The target was an Arm DNA-binding domain-containing protein from Flavobacteriaceae, possibly a single domain of the full protein.

Target sequence: MTIMRTSNTFSVLFWVDPKREVNHHVMIYARITVNQKRVLVSLKQKISIDLWDFQKRRAKGSSTKAKQINHYLDSVKARFFHCYQELTSKGKKLQES

The starting design was an 85-residue minibinder: NPPSAKEILGYLFLLAWQMFSGNESLSPEEQARSLVRDFASAIRDAGGDDPEDDTLRTMAPAVARRLREQGRPDLARAFERRASQ

Backbone model:
């Protein structure tokens, strides 16, 4: 049994909108959520809609292009997570003092 | 004081804009226009946030403060002028 707590939550999910497809490509967005508030930001990066795995929210397969895109997505997520950790770590230190 | 959720989102949004949209060869006014446009789009695209939600108002001072911390006071001033419109 898993018990989930929702306070002070943080997530980054990559997302595309198939309704906005142009020339078989869609723009990749990051949906950033902090405690049920969220923003959606464009990565300014397009991907072929046929290459996008909608369930896993990343590029399909193991081609060089798919690996490059997925590595990029992982680095973006890590950058946001690192920033979030620094912001909340400073807050915790200030609270404890 | 610990940062609020909206303050954290403002800092993360600024990081995203700097990573994907920032262009330091543009004037501060042109950059501020880009930042404000991306800011409004990001909030709108977050999916049905209440139009009376003051997220942009709440996040905007945090964005400007962060820009000053990063040594970008001209951009911070230009952003503040456009965000107040």

The site on the target combined a helical face, including Val76, Arg79, Phe80, Cys83, Tyr84 and Leu87, with strands bearing Phe10, Ile32, Val34 and the stretch from Lys37 to Ser42, followed by Leu43 and Lys44 in a loop. The binder's first helix lay across both, and its second ran beside the strand stretch. All structures and binding outcomes described here came from computation, and none was measured.

Each trial made a pair of changes to the incumbent, the best design so far. Changed residues always belonged to the binder, and their contact partners to the target.

Trial 1 put glutamate in place of both Leu12, which packed on Phe10, Ile32, Phe80 and Cys83, and Ala42, which only grazed Val39, Leu40 and Val41. The design came out far behind in the prediction and adopted a different pose. Glu12 paired with Arg79 but left Phe10 and Ile32, while Glu42 paired with Lys44. The salt bridges probably could not repay the loss of leucine from a hydrophobic patch.

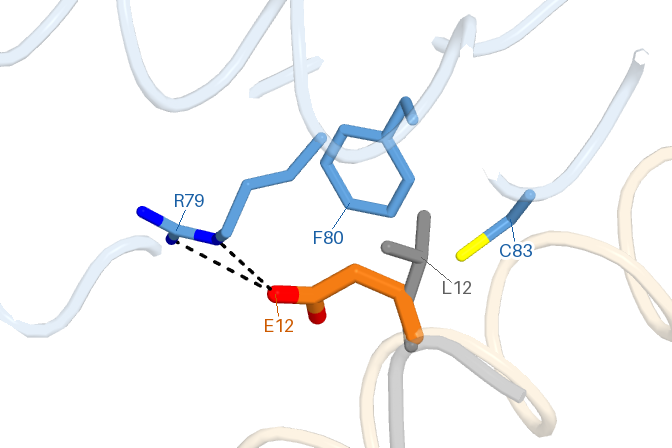
Glutamate in place of Leu12 near target Arg79, Phe80 and Cys83, with the old binder laid onto the new pose; close-ups show old side chains in gray, new ones in orange and target residues in blue. Throughout, dashed lines are the polar contacts of just the one model drawn; the text counts only contacts that most of the models share.

Trial 2 tested serine in place of Leu9, which lay against Ile32, Val34, Lys37 and Arg38, and glutamine in place of Asp45, which touched Leu40 and paired with Arg20. The modelled interaction got much weaker. Both new residues merely brushed the target, and the salt bridge from binder Asp38 to Lys44 disappeared. Serine was likely too small and polar to cover the strand surface.

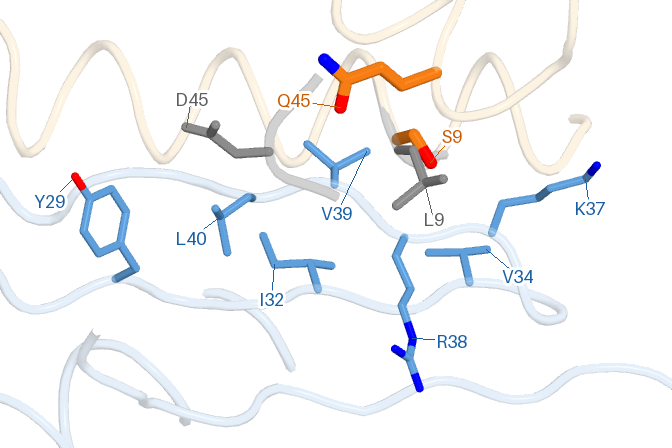
Serine in place of Leu9 and glutamine in place of Asp45, with target Ile32, Val34 and Lys37 through Leu40.

In trial 3, tyrosine went in place of Ala5, which touched Val34, and tryptophan in place of Asp45, the partner of Arg20 and Leu40. Together they were predicted to be neutral. Tyr5 also reached Asn35 and Lys37, and Trp45 lay on Trp15, Asp17, Arg20 and Leu40. The added packing may simply have offset the lost salt bridge.

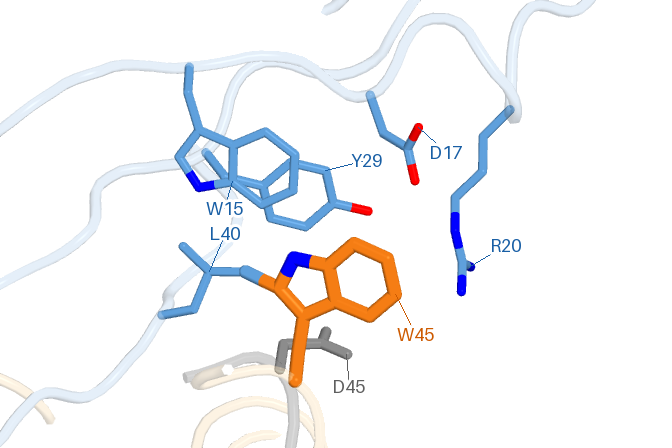
Tryptophan in place of Asp45, with target Trp15, Asp17, Arg20 and Leu40.

Trial 4 tried phenylalanine in place of Ala5, beside Val34, and arginine in place of Leu12, on the patch around Phe10 and Phe80. This was predicted to be severely harmful, and no reliable pose emerged. Since position 5 had just accepted an aromatic ring, the likelier cause was a long, charged side chain aimed at nonpolar residues.

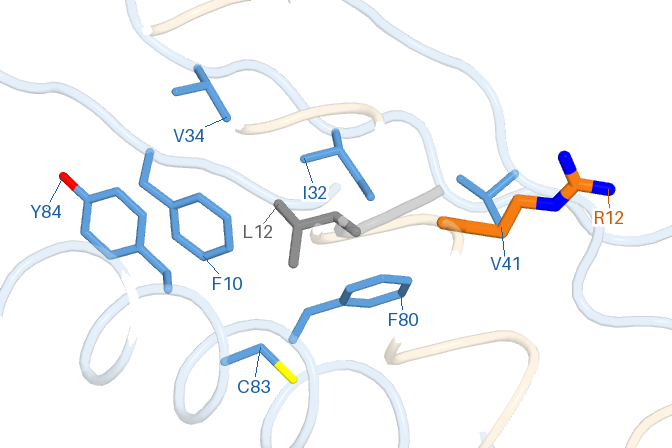
Arginine in place of Leu12, with target Phe10, Ile32, Phe80 and Cys83.

Trial 5 combined valine in place of Ala16, which sat against Val41 and Phe80, with tryptophan in place of Asp45, next to Arg20 and Leu40. The prediction placed it far behind. Val16 kept alanine's partners, and Trp45 touched Trp15 and Leu40. The same tryptophan had been tolerated in trial 3, so suspicion fell on valine, whose branched side chain may crowd a tight space and suits a helix less well.

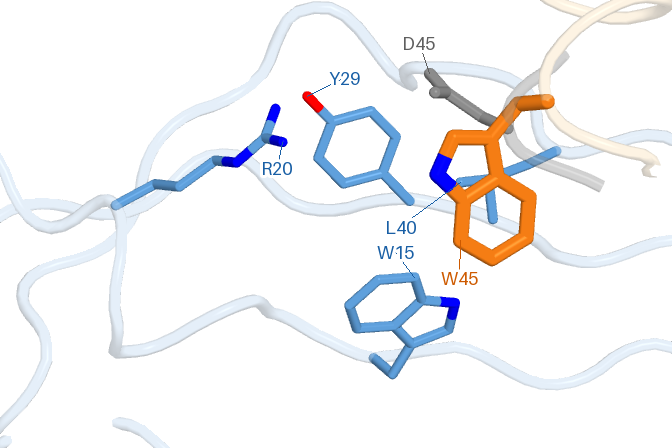
Tryptophan in place of Asp45, with target Trp15, Arg20 and Leu40.

Trial 6 introduced glycine in place of Ala46, which rested on Arg38 and Val39, and asparagine in place of Gly48, a loop residue with no lasting target contact. The design came out ahead in the prediction and became the incumbent. The backbones of Gly46 and binder Gly47 hydrogen-bonded to target Arg38, and Asn48 bonded to that residue's backbone. Binder Ala42 settled onto Val39, although the bridge from binder Asp38 to Lys44 was lost. Removing a methyl group may have let the end of the helix approach the strand while asparagine secured it, but neither change was tested alone.

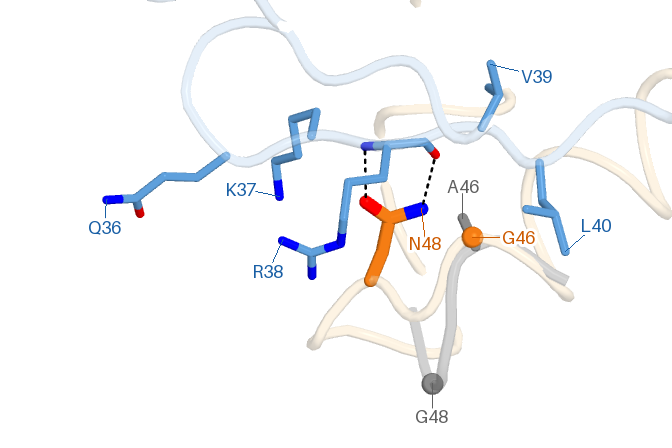
Glycine in place of Ala46 and asparagine in place of Gly48, with target Gln36 through Leu40.

Trial 7 carried threonine in place of Ile8, which packed on Val34, Tyr84 and Leu87, and glutamate in place of Ala42, which touched Val39 and shared a backbone hydrogen bond with Leu40. The pair was predicted to be strongly deleterious. Thr8 no longer reached Leu87. Glu42 bonded to the backbone of target Ser42, but the Leu40 hydrogen bond was gone, suggesting that a long side chain disturbed the close approach to the strand.

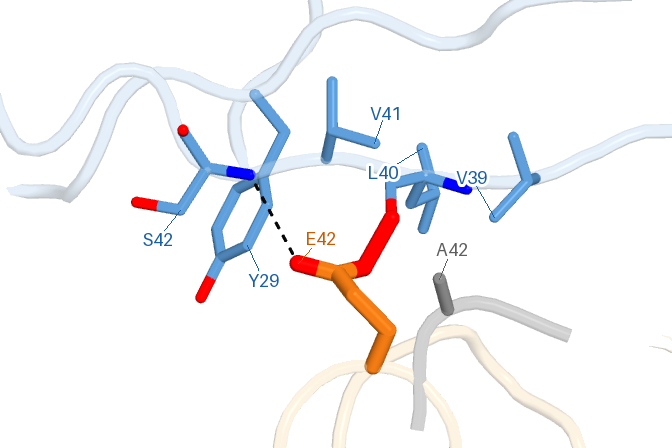
Glutamate in place of Ala42, with target Val39 through Ser42.

Trial 8 used isoleucine in place of Leu12, on the Phe80 patch, and valine in place of Asp45, which now touched just Leu40. The modelled interaction weakened. Ile12 kept all of leucine's partners and added Tyr84, Val45 stayed on Leu40, and binder Leu9 slipped off Val39. These small shifts did not clearly explain the decline.

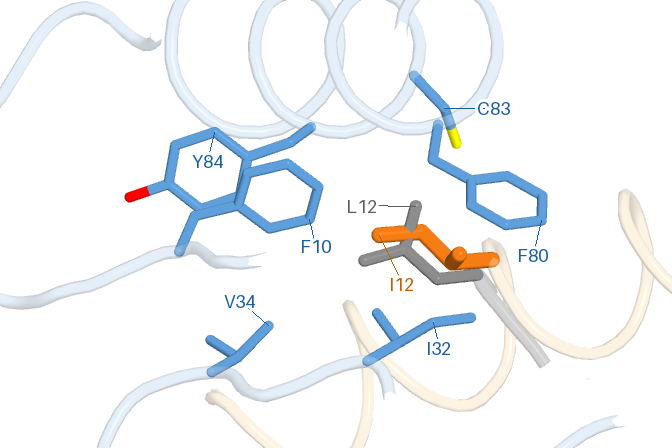
Isoleucine in place of Leu12, with target Phe10, Ile32, Phe80, Cys83 and Tyr84.

In trial 9, serine stood in place of Ala16, against Val41 and Phe80, and glutamate in place of Asp53, which formed a salt bridge with Lys37. The changes were predicted to be harmless but brought no gain. Ser16 held the same contacts, while Glu53 lost the bridge and some packing on Val39 and Val41 lapsed. Serine was apparently small enough to fit, and that bridge seemed dispensable.

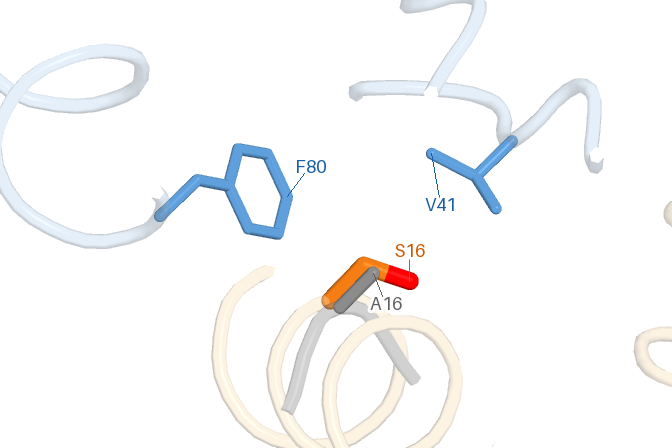
Serine in place of Ala16, with target Val41 and Phe80.

Trial 10 again had serine in place of Ala16, by Val41 and Phe80, now with aspartate in place of Ser21, which scarcely reached Lys44. It fell behind in the prediction. Ser16 packed as before, and Asp21 formed a salt bridge with Lys44. Comparison with trial 9 pointed toward the aspartate, perhaps because an exposed ion pair gains little and an acid is unfavorable near a helix's C-terminal end.

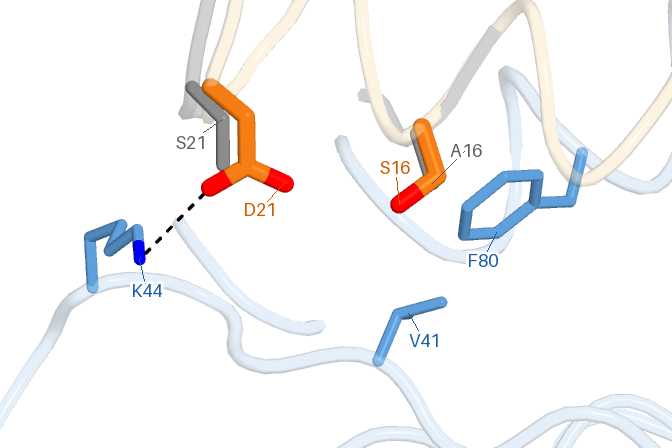
Serine in place of Ala16 and aspartate in place of Ser21, with target Val41, Lys44 and Phe80.

Trial 11 brought leucine in place of Phe20, which lay on Leu43 and Val76, and lysine in place of Asn48, the hydrogen-bond partner of the Arg38 backbone. The modelled interaction became far weaker. Leu20 touched Leu43, Lys44 and Tyr72, while Lys48 made no stable contact and packing on Val39 and Val41 loosened. Lysine plausibly removed an anchor while adding positive charge near target Lys37 and Arg38.

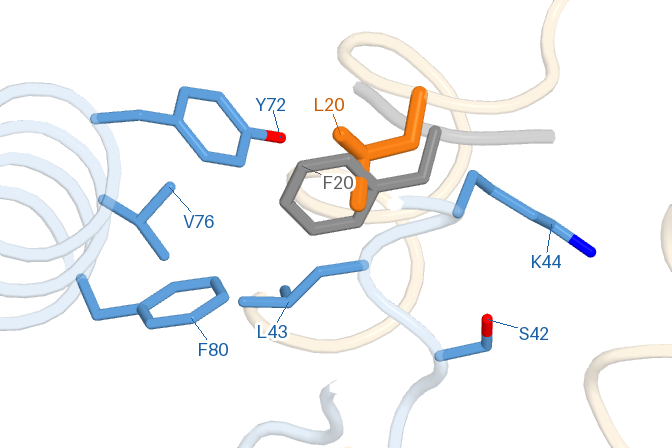
Leucine in place of Phe20, with target Leu43, Lys44, Tyr72 and Val76.

Trial 12 paired isoleucine in place of Leu12, on the hydrophobic patch, with asparagine in place of Phe20, on Leu43 and Val76. The design finished level in the prediction, so the incumbent stayed. Ile12 preserved leucine's contacts, Asn20 touched only Lys44, and binder Met19 picked up Val76. Position 20 evidently did not require a ring, which cast more suspicion on the lysine in trial 11 and made Val45 the likelier burden in trial 8.

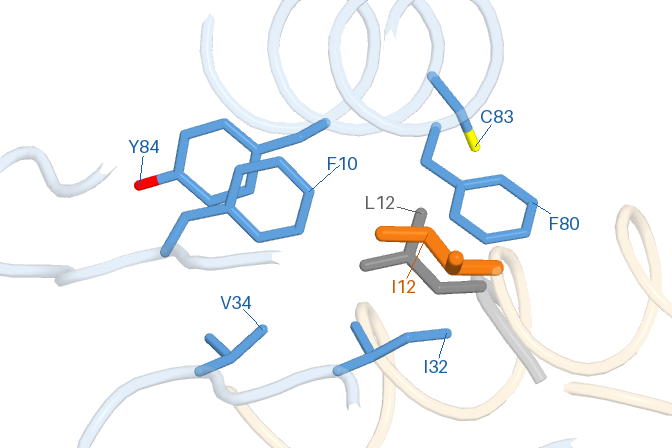
Isoleucine in place of Leu12, with target Phe10, Ile32, Phe80 and Cys83.

Trial 13 placed aspartate in place of Leu9, which spanned Ile32, Val34 and Lys37 through Val39, and alanine in place of Leu12, which covered the adjoining patch. The predicted harm was large, and the binder could not be positioned with confidence. Losing both leucines probably stripped out the hydrophobic center of the interface.

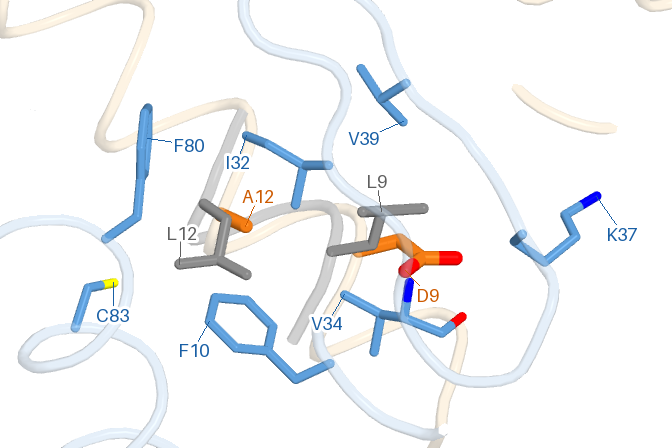
Aspartate in place of Leu9 and alanine in place of Leu12, with target Phe10, Ile32, Val34, Val39 and Phe80.

Trial 14 joined valine in place of Ala16, against Val41 and Phe80, with glutamate in place of Ala42, against Val39 and the Leu40 backbone. It came out far behind in the prediction, with a shifted pose. Val16 kept its partners, and Glu42 engaged target Val41, Ser42 and Lys44 but gave up the Leu40 hydrogen bond. Either enlargement could have displaced the binder.

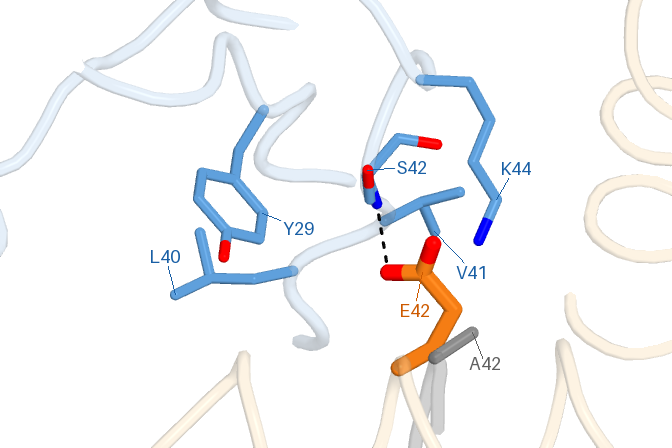
Glutamate in place of Ala42 near target Leu40, Val41, Ser42 and Lys44, with the old binder laid onto the new pose.

Trial 15 examined lysine in place of Glu30, which had no regular target contact, and serine in place of Asn48, bonded to the Arg38 backbone. The result was predicted to be deleterious. Neither new residue held on to the target, and binder Gly47 also lost its hydrogen bond to Arg38. Serine was probably too short to do asparagine's job.

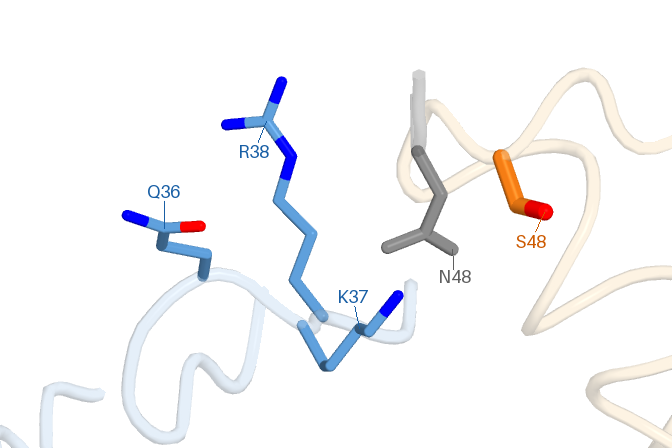
Serine in place of Asn48, with target Gln36, Lys37 and Arg38.

Trial 16 set glutamine in place of Leu9, on the strand surface around Ile32 and Val39, and glycine in place of Ala42, on Val39 and the Leu40 backbone. The modelled interaction weakened sharply. Gln9 touched Val34 and bonded to the Lys37 backbone but left Ile32, Arg38 and Val39. Gly42 retained the backbone bond without the Val39 packing. A new hydrogen bond seemed a poor exchange for that nonpolar contact.

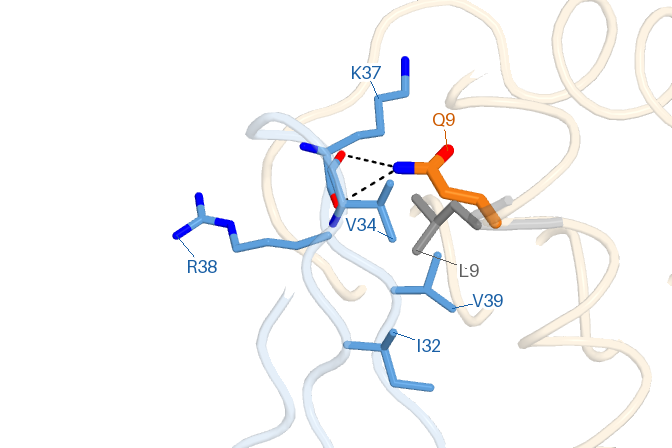
Glutamine in place of Leu9, with target Ile32, Val34 and Lys37 through Val39.

Trial 17 featured valine in place of Ala5, which touched Val34 and Asn35, and phenylalanine in place of Ile8, which touched Val34, Tyr84 and Leu87. These were predicted to be harmful together. Phe8 kept the same partners, and Val5 added Lys37 as binder Lys6 lost its packing there. The contacts offered no clear cause, though the ring may have fitted less snugly.

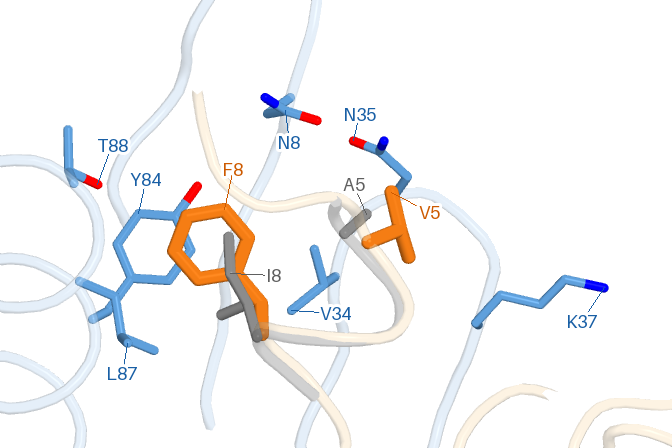
Valine in place of Ala5 and phenylalanine in place of Ile8, with target Val34, Asn35, Lys37, Tyr84 and Leu87.

In trial 18, lysine went in place of Met19, which packed on Arg79, and asparagine in place of Asp45, which packed on Leu40. The design trailed the incumbent in the prediction. Both contacts persisted, but Lys19 put a positive charge beside Arg79. Repulsion was a likely cost, and removing an acid near this basic surface may have added to it.

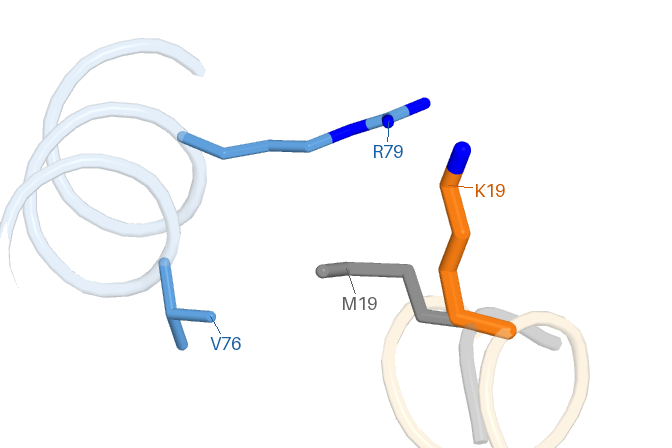
Lysine in place of Met19, with target Val76 and Arg79.

Trial 19 tested leucine in place of Lys6, which lay against the like-charged Lys37, and glutamate in place of Asp38, which had no consistent target contact by then. The modelled interaction got stronger, and this design became the incumbent. Leu6 packed on Lys37 without the repulsion, Glu38 formed a salt bridge with Lys44, and binder Ser21 hydrogen-bonded to the same lysine. Charge relief and glutamate's longer reach could both have contributed.

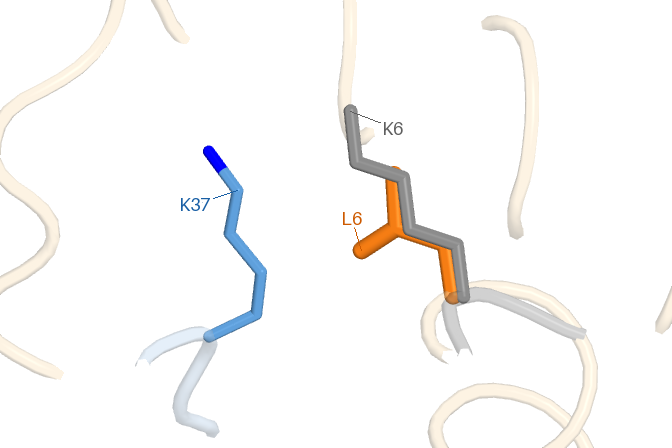
Leucine in place of Lys6, with target Lys37.

The best design overall was that of trial 19, which carried Leu6, Glu38, Gly46 and Asn48. It came out far ahead of the start in the prediction, with a confidently modelled interface.

Final sequence: NPPSALEILGYLFLLAWQMFSGNESLSPEEQARSLVREFASAIRDGGNDDPEDDTLRTMAPAVARRLREQGRPDLARAFERRASQ

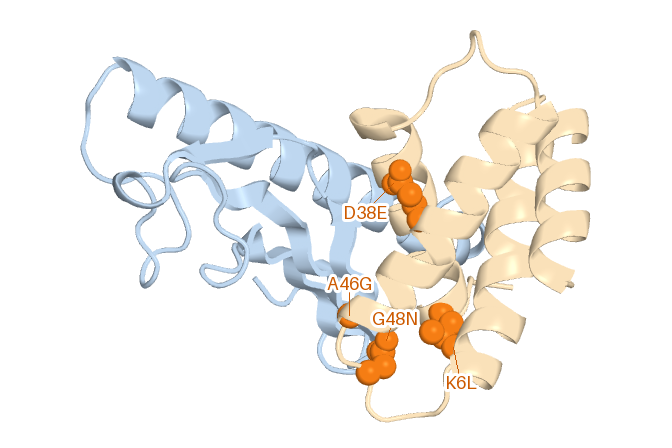
The whole final complex, with the target in pale blue, the binder in pale orange and side chains that differ from the start as orange spheres.

For this target, the predictions favored a hydrophobic first helix, with leucine at binder position 9 over target Ile32, Val34 and Val39, and leucine, or possibly isoleucine, at position 12 against target Phe10, Phe80 and Cys83. Binder Ile8, Tyr11, Phe13, Leu15 and Met19 extended that surface. The predictions also favored small residues at close approaches: alanine or perhaps serine at binder position 16, and alanine at 42, whose backbone bonded to target Leu40. Glycine at 46 with asparagine at 48 suited the strand at target Arg38. Around the basic rim, the preferred combination was a nonpolar residue at binder position 6 beside target Lys37 and glutamate at 38 reaching target Lys44. Binder positions 5, 20 and 45 accepted some very different side chains without predicted gain.

The choices to avoid, as inferred from paired changes, were polar, charged or much smaller residues at binder positions 9 and 12, valine at 16, glutamate at 42, loss of Asn48, and positive charge facing target Lys37 or Arg79. New salt bridges did not rescue designs in which the central packing or the fit against the strand had been disturbed.